Biochemist: The target is a phosphohistidine phosphatase from Alphaproteobacteria.

Target sequence: MPTLILMRHAKAVRDNEAPSDRARGLTQRGRREAAEAAAAMRDQGVRPSVVRASNAVRTVETAEIVIGAIAPEVEARFADALYLAEAGVIWADATRVATDAQGAVLTIGHNPGLHELVMRLVERSGERSALARCFLDDMPTASWIAFEVEGGELDSSGARVIGGWAPGREV

Starting binder: SREVTLRYAGDTYRSRDPSPKLQRLLAEIRARPVADLSIRLDDDGFVSVKVRFEGEDRPRFVWHRPVPPGQ

Structural biologist: All structures and outcomes here are computed predictions, untested by experiment.

Biochemist: Should I worry about binding with K50R and P59S in the binder?

Structural biologist: No, it is predicted to improve, so this becomes the template. The binder's Lys50 and Pro59 only graze the target. Arg50, on a strand, reaches target Met119 and Leu136 and forms a salt bridge with Asp137, while loop residue Ser59 hydrogen-bonds to target Glu123. The pose also shifts, and neither substitution can take sole credit.

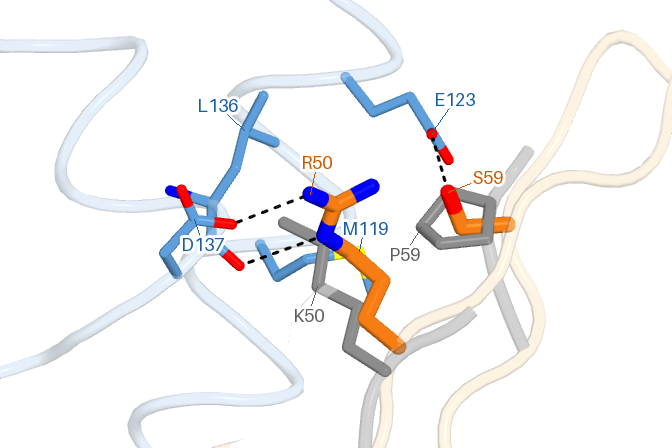
K50R and P59S near target Met119, Glu123, Leu136 and Asp137, with old side chains gray, new ones orange and target residues blue. Here and below, any dashes link polar atoms that lie close in one sampled model; the discussion ignores those that don't recur across predictions.

Biochemist: Which way does affinity move with F46L and R58E?

Structural biologist: Sharply downward in the prediction, with no reliable pose. The binder loses the Phe46 ring against target Pro112, and its Arg58 hydrogen-bonded to the backbone of target Asp155. Either loss could matter.

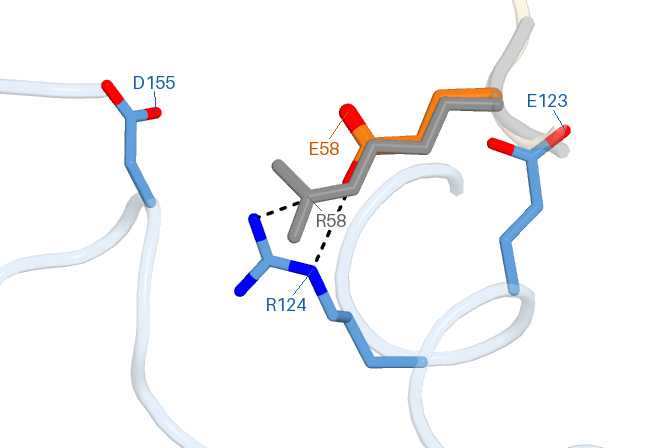
R58E with target Glu123, Arg124 and Asp155.

Biochemist: Suppose we introduce F61Y and R65E. What happens?

Structural biologist: Predicted binding falls steeply, and the binder's placement is uncertain. Its Phe61 rests on target Glu116 and Met119, where an added hydroxyl may fit poorly. Binder Arg65 has no stable contact, but its charge reversal could contribute.

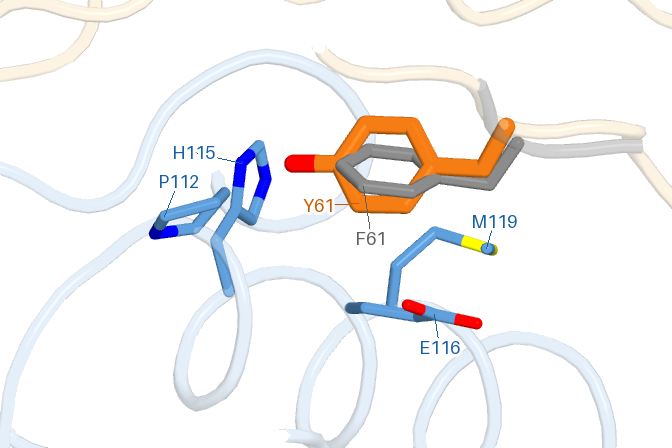
F61Y on the earlier pose, with target Pro112, His115, Glu116 and Met119.

Biochemist: Are R40H and W63T beneficial?

Structural biologist: No, they are predicted to be detrimental. The binder's His40 hydrogen-bonds to target Asp137 and Asp138 but lacks Arg40's salt bridge to Asp138. Binder Thr63 still touches target Pro112, though it offers far less surface than tryptophan.

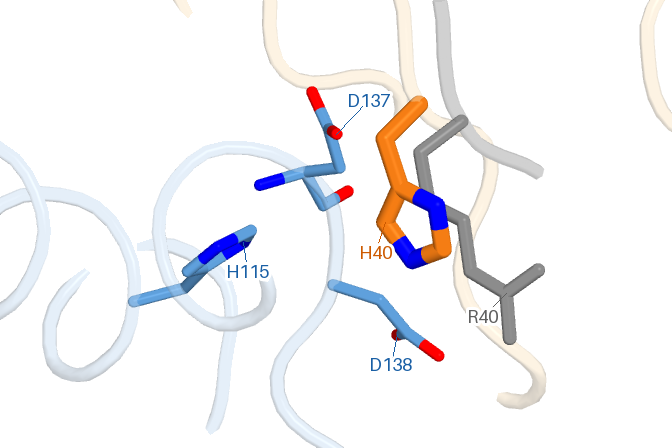
R40H with target His115, Asp137 and Asp138.

Biochemist: Do D44G and S59G reduce affinity?

Structural biologist: Yes, greatly, by the prediction, and no convincing pose emerges. Glycines remove binder Asp44's salt bridges to target Arg8 and Arg24, and binder Ser59's side-chain hydrogen bond to target Glu123. They may also loosen both loops.

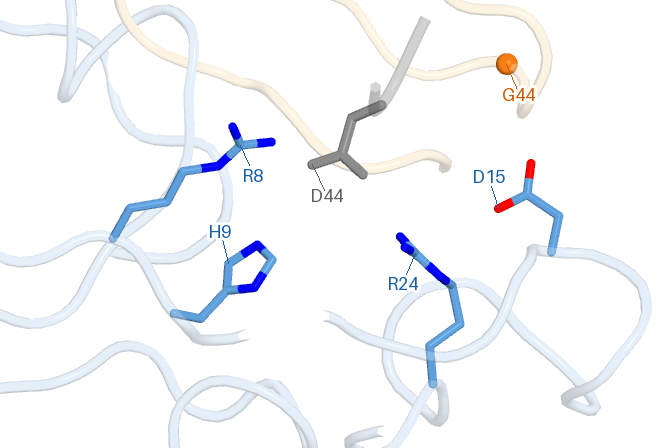
D44G on the earlier pose, with target Arg8, His9, Asp15 and Arg24.

Biochemist: How do S59L and P69R look?

Structural biologist: Poor: modelled binding deteriorates. The pose shifts, and binder residue 59 trades hydrogen bonds to target Glu123 for packing against Asp137, an unpromising partner for a greasy leucine. Binder residue 69 makes no lasting contact in either form.

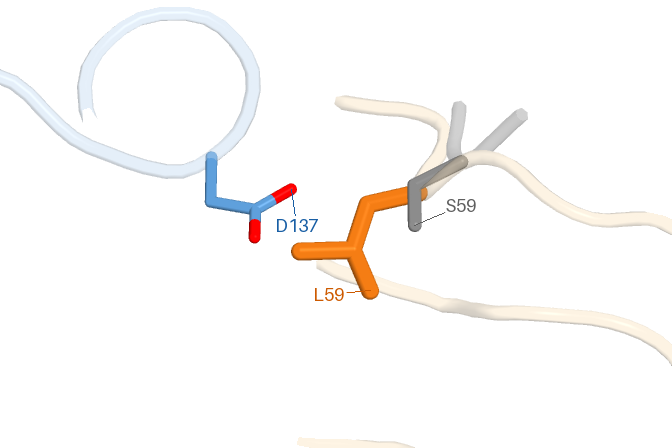
S59L with target Asp137, the old binder overlaid on the new pose.

Biochemist: Are R2D and D57E cause for concern?

Structural biologist: Yes, binding is predicted to worsen. Binder position 2 stays off the interface, and position 57 loses only a glancing touch with target Glu123, so the contacts explain little.

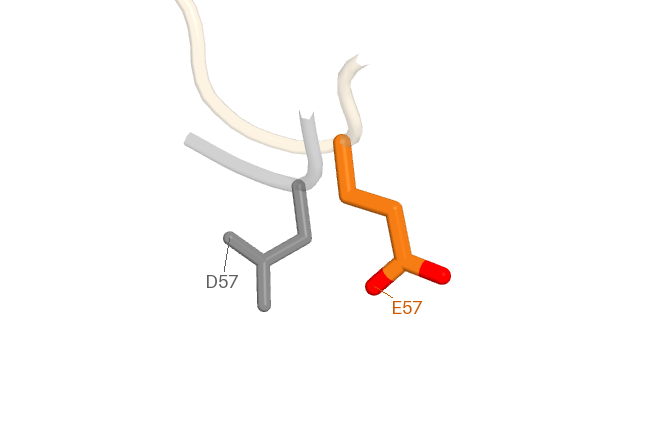
D57E, with no target residue near enough to draw.

Biochemist: Where does affinity go with S59H and H64F?

Structural biologist: Upward, as computed, giving a new template. In a shifted pose, binder residue 59 leaves target Glu123 to pack against and hydrogen-bond with Asp137. Binder Arg16 gains salt bridges to target Glu86 and Glu116. Binder residue 64 has no stable contact before or after, though it could act indirectly.

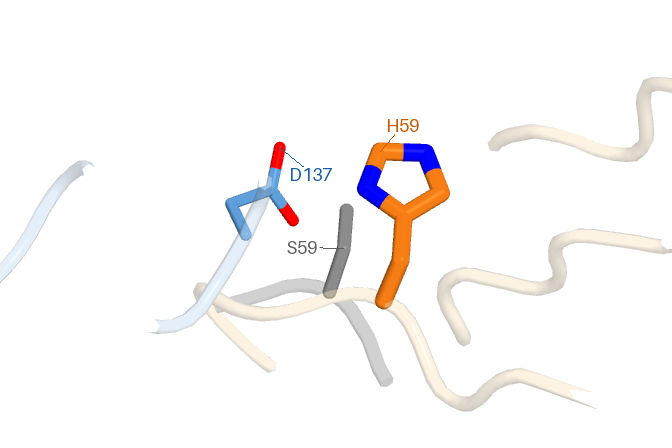
S59H with target Asp137, the old binder overlaid on the new pose.

Biochemist: What happens if we add L41Y and D44F?

Structural biologist: Predicted binding drops heavily, with no dependable pose. In this template, binder Asp44 pairs with target Arg8 and Arg58 and hydrogen-bonds to His9, His110 and the Asn111 backbone. That pocket appears suited to a small anion, which phenylalanine cannot mimic. Binder Leu41 lacks target contacts, but replacing it might disturb the fold.

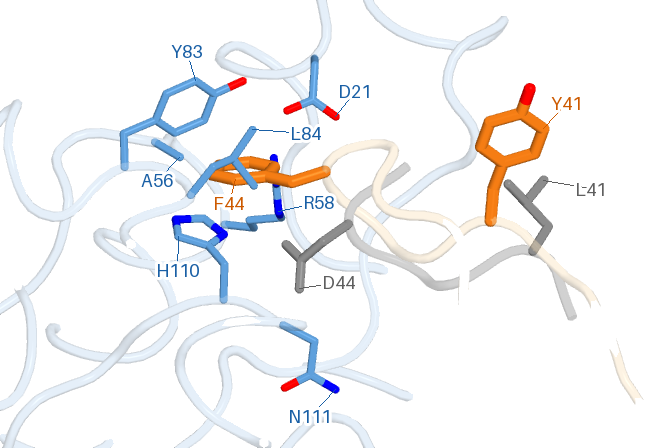
D44F and L41Y on the earlier pose, with target residues including Arg58, Leu84, His110 and Asn111.

Biochemist: Do H59P and F61T help?

Structural biologist: No, they are expected to hurt. Binder Pro59 still touches target Asp137 but cannot donate histidine's hydrogen bonds. Binder Phe61 covered target His115, Met119 and Asp137, whereas threonine just brushes Asp137.

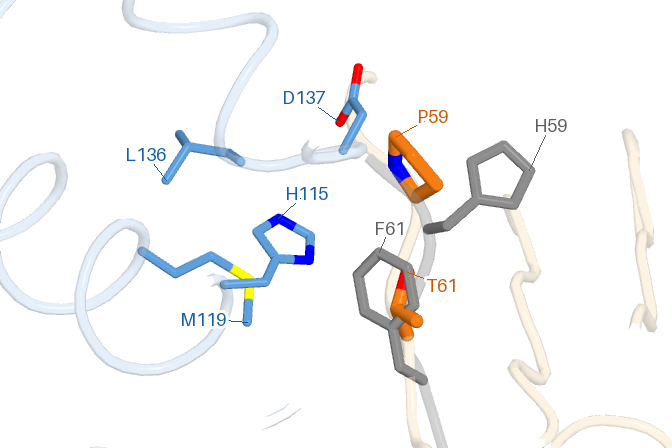
F61T and H59P with target His115, Met119, Leu136 and Asp137.

Biochemist: Do R16T, A31D and W63Y lower affinity?

Structural biologist: Yes, predicted affinity falls a long way. Binder Tyr63 keeps tryptophan's contact with target Pro112 and adds a hydrogen bond to His115, but binder Thr16 loses the salt bridges to target Glu86 and Glu116. Binder position 31 sits in a helix off the interface, which aspartate might destabilize. The three effects cannot be separated.

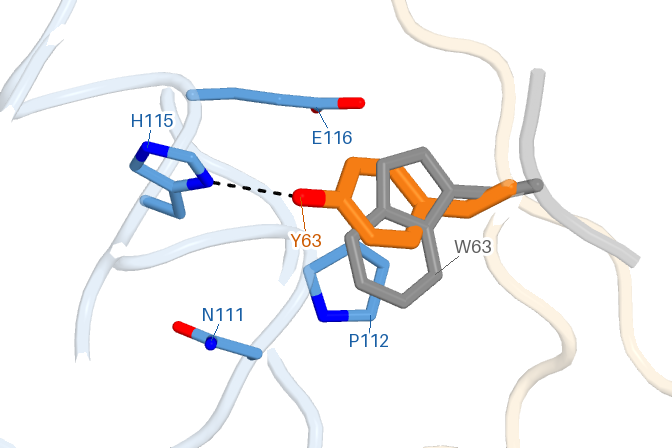
W63Y with target Asn111, Pro112, His115 and Glu116.

Biochemist: What is the outlook for D44W and F61A?

Structural biologist: Very poor in the model, which finds no trustworthy pose. Tryptophan replaces the binder's carboxylate in the basic pocket with neutral bulk, while alanine removes the ring covering target His115 and Met119.

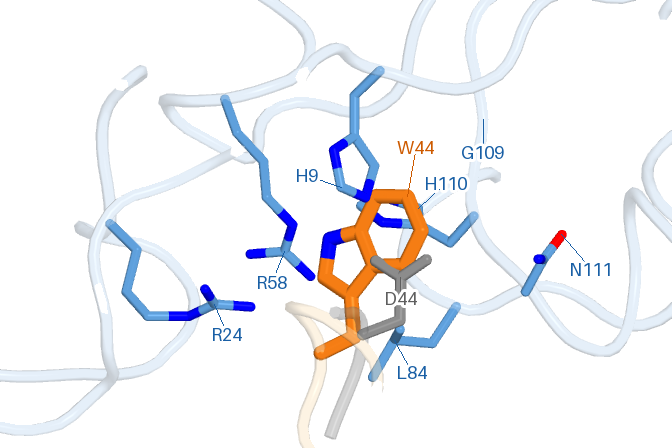
D44W on the earlier pose, with target residues including His9, Arg24, Arg58 and His110.

Biochemist: Should I be wary of D42P and D43N?

Structural biologist: Yes, predicted binding is much worse and the pose is unresolved. Binder Asp42 pairs with target Arg8, and binder Asp43 with target Lys11. Both charges disappear, and proline may also distort the strand leading into this loop.

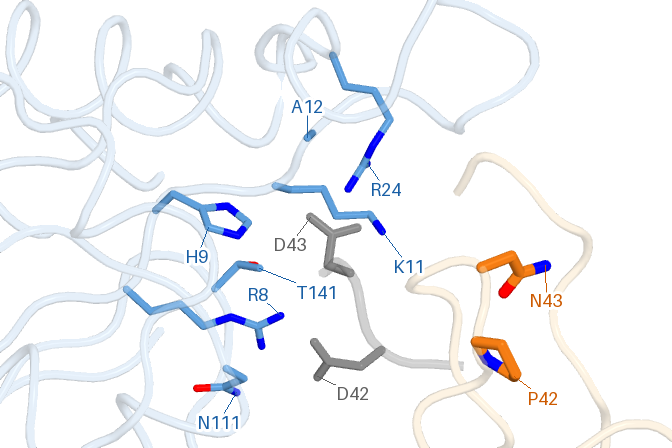
D42P and D43N on the earlier pose, with target residues including Arg8, Lys11, Ala12 and Arg24.

Biochemist: In which direction do R2L and A9R move affinity?

Structural biologist: Up, in the prediction, so both join the template. Neither binder loop position holds a target contact before or after, and binder Asp57 loses a salt bridge to target Arg133. The contacts don't explain the gain.

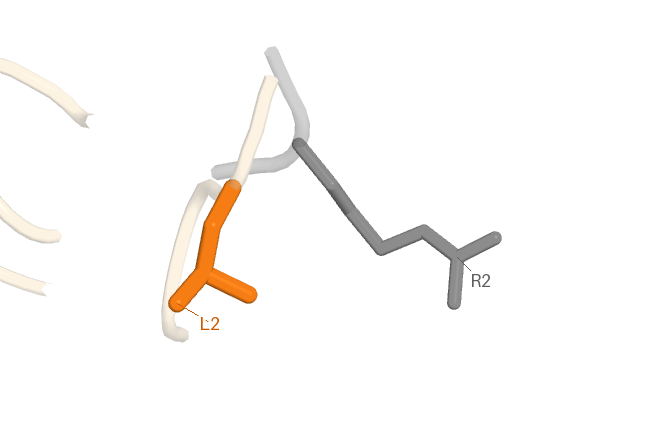
R2L, with no target residue near enough to draw.

Biochemist: And if we introduce S15V and S48M?

Structural biologist: Predicted binding decreases. Neither binder strand position engages the target, before or after. Binder Arg16 does lose its contacts with target Glu86, Pro112 and Glu116, but that need not be the cause.

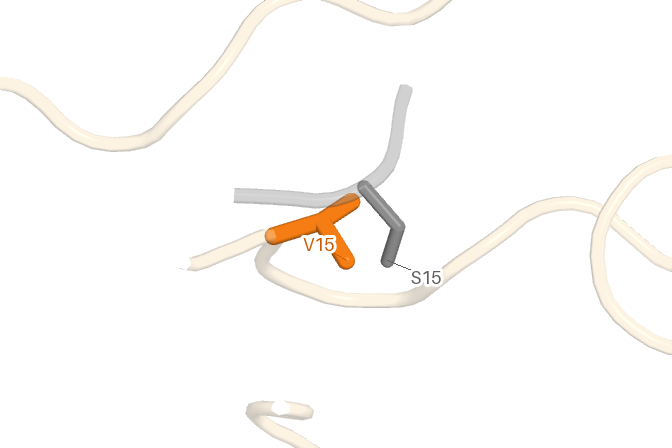
S15V, the old binder overlaid on the new pose, with no target residue near enough to draw.

Biochemist: Are S15V, S38D and S48M beneficial together?

Structural biologist: Yes, they are predicted to be, and all three are kept. Only S38D distinguishes this from the previous step, so it makes the difference in this background. Yet binder position 38 has no stable target contact as serine or aspartate, and binder Arg16 loses the same contacts, so the mechanism is unclear.

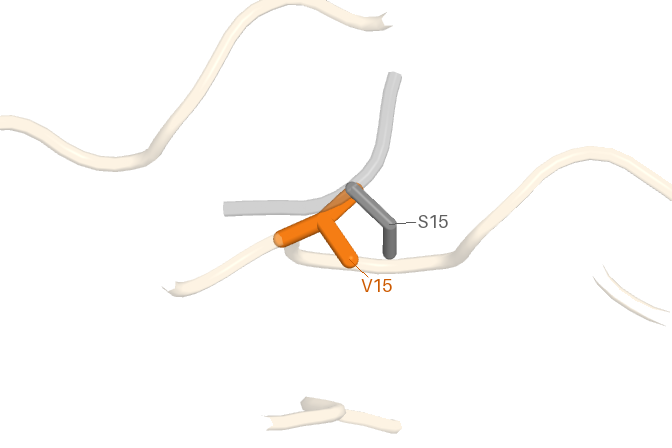
S15V in the triple variant, the old binder overlaid on the new pose, with no target residue near enough to draw.

Biochemist: Which design comes out best overall?

Structural biologist: That last one, carrying R2L, A9R, S15V, S38D, S48M, K50R, P59H and H64F. Its predicted binding is far better than the start's, with a confidently modelled interface.

Final binder: SLEVTLRYRGDTYRVRDPSPKLQRLLAEIRARPVADLDIRLDDDGFVMVRVRFEGEDRHRFVWFRPVPPGQ

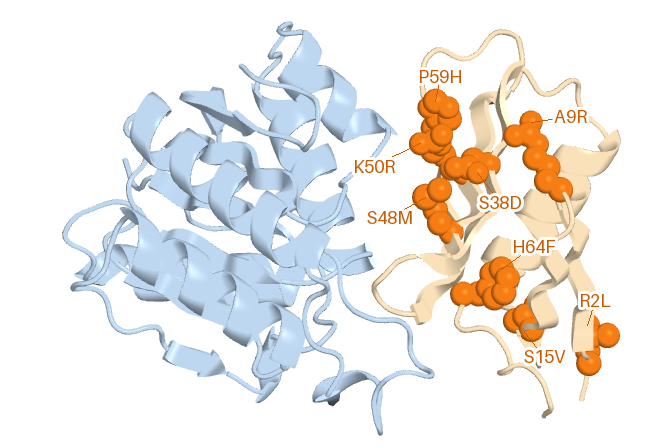
The final complex, with the target pale blue, the binder pale orange and side chains that differ from the start as orange spheres.

Biochemist: So what does this target want from a binder?

Structural biologist: The predictions favor an acidic run at binder Asp42, Asp43 and Asp44, facing target Arg8, Lys11, Arg58 and the pocket histidines. They favor aromatic binder residues Phe46, Phe61 and Trp63 over target Leu84, Pro112, His115 and Met119. Target Glu123, Asp137 and Asp138 suit positive charges and hydrogen-bond donors, supplied by binder Arg40, Arg50, Arg58 and His59. Binder Asp38 also helps in the final background, while Arg16's salt bridges appear dispensable.

The predictions argue against neutralizing the acidic run, shrinking the aromatics or putting tyrosine in their place, and using a nonpolar residue at binder position 59. Those substitutions all came with others, so the lessons for individual positions remain inferences.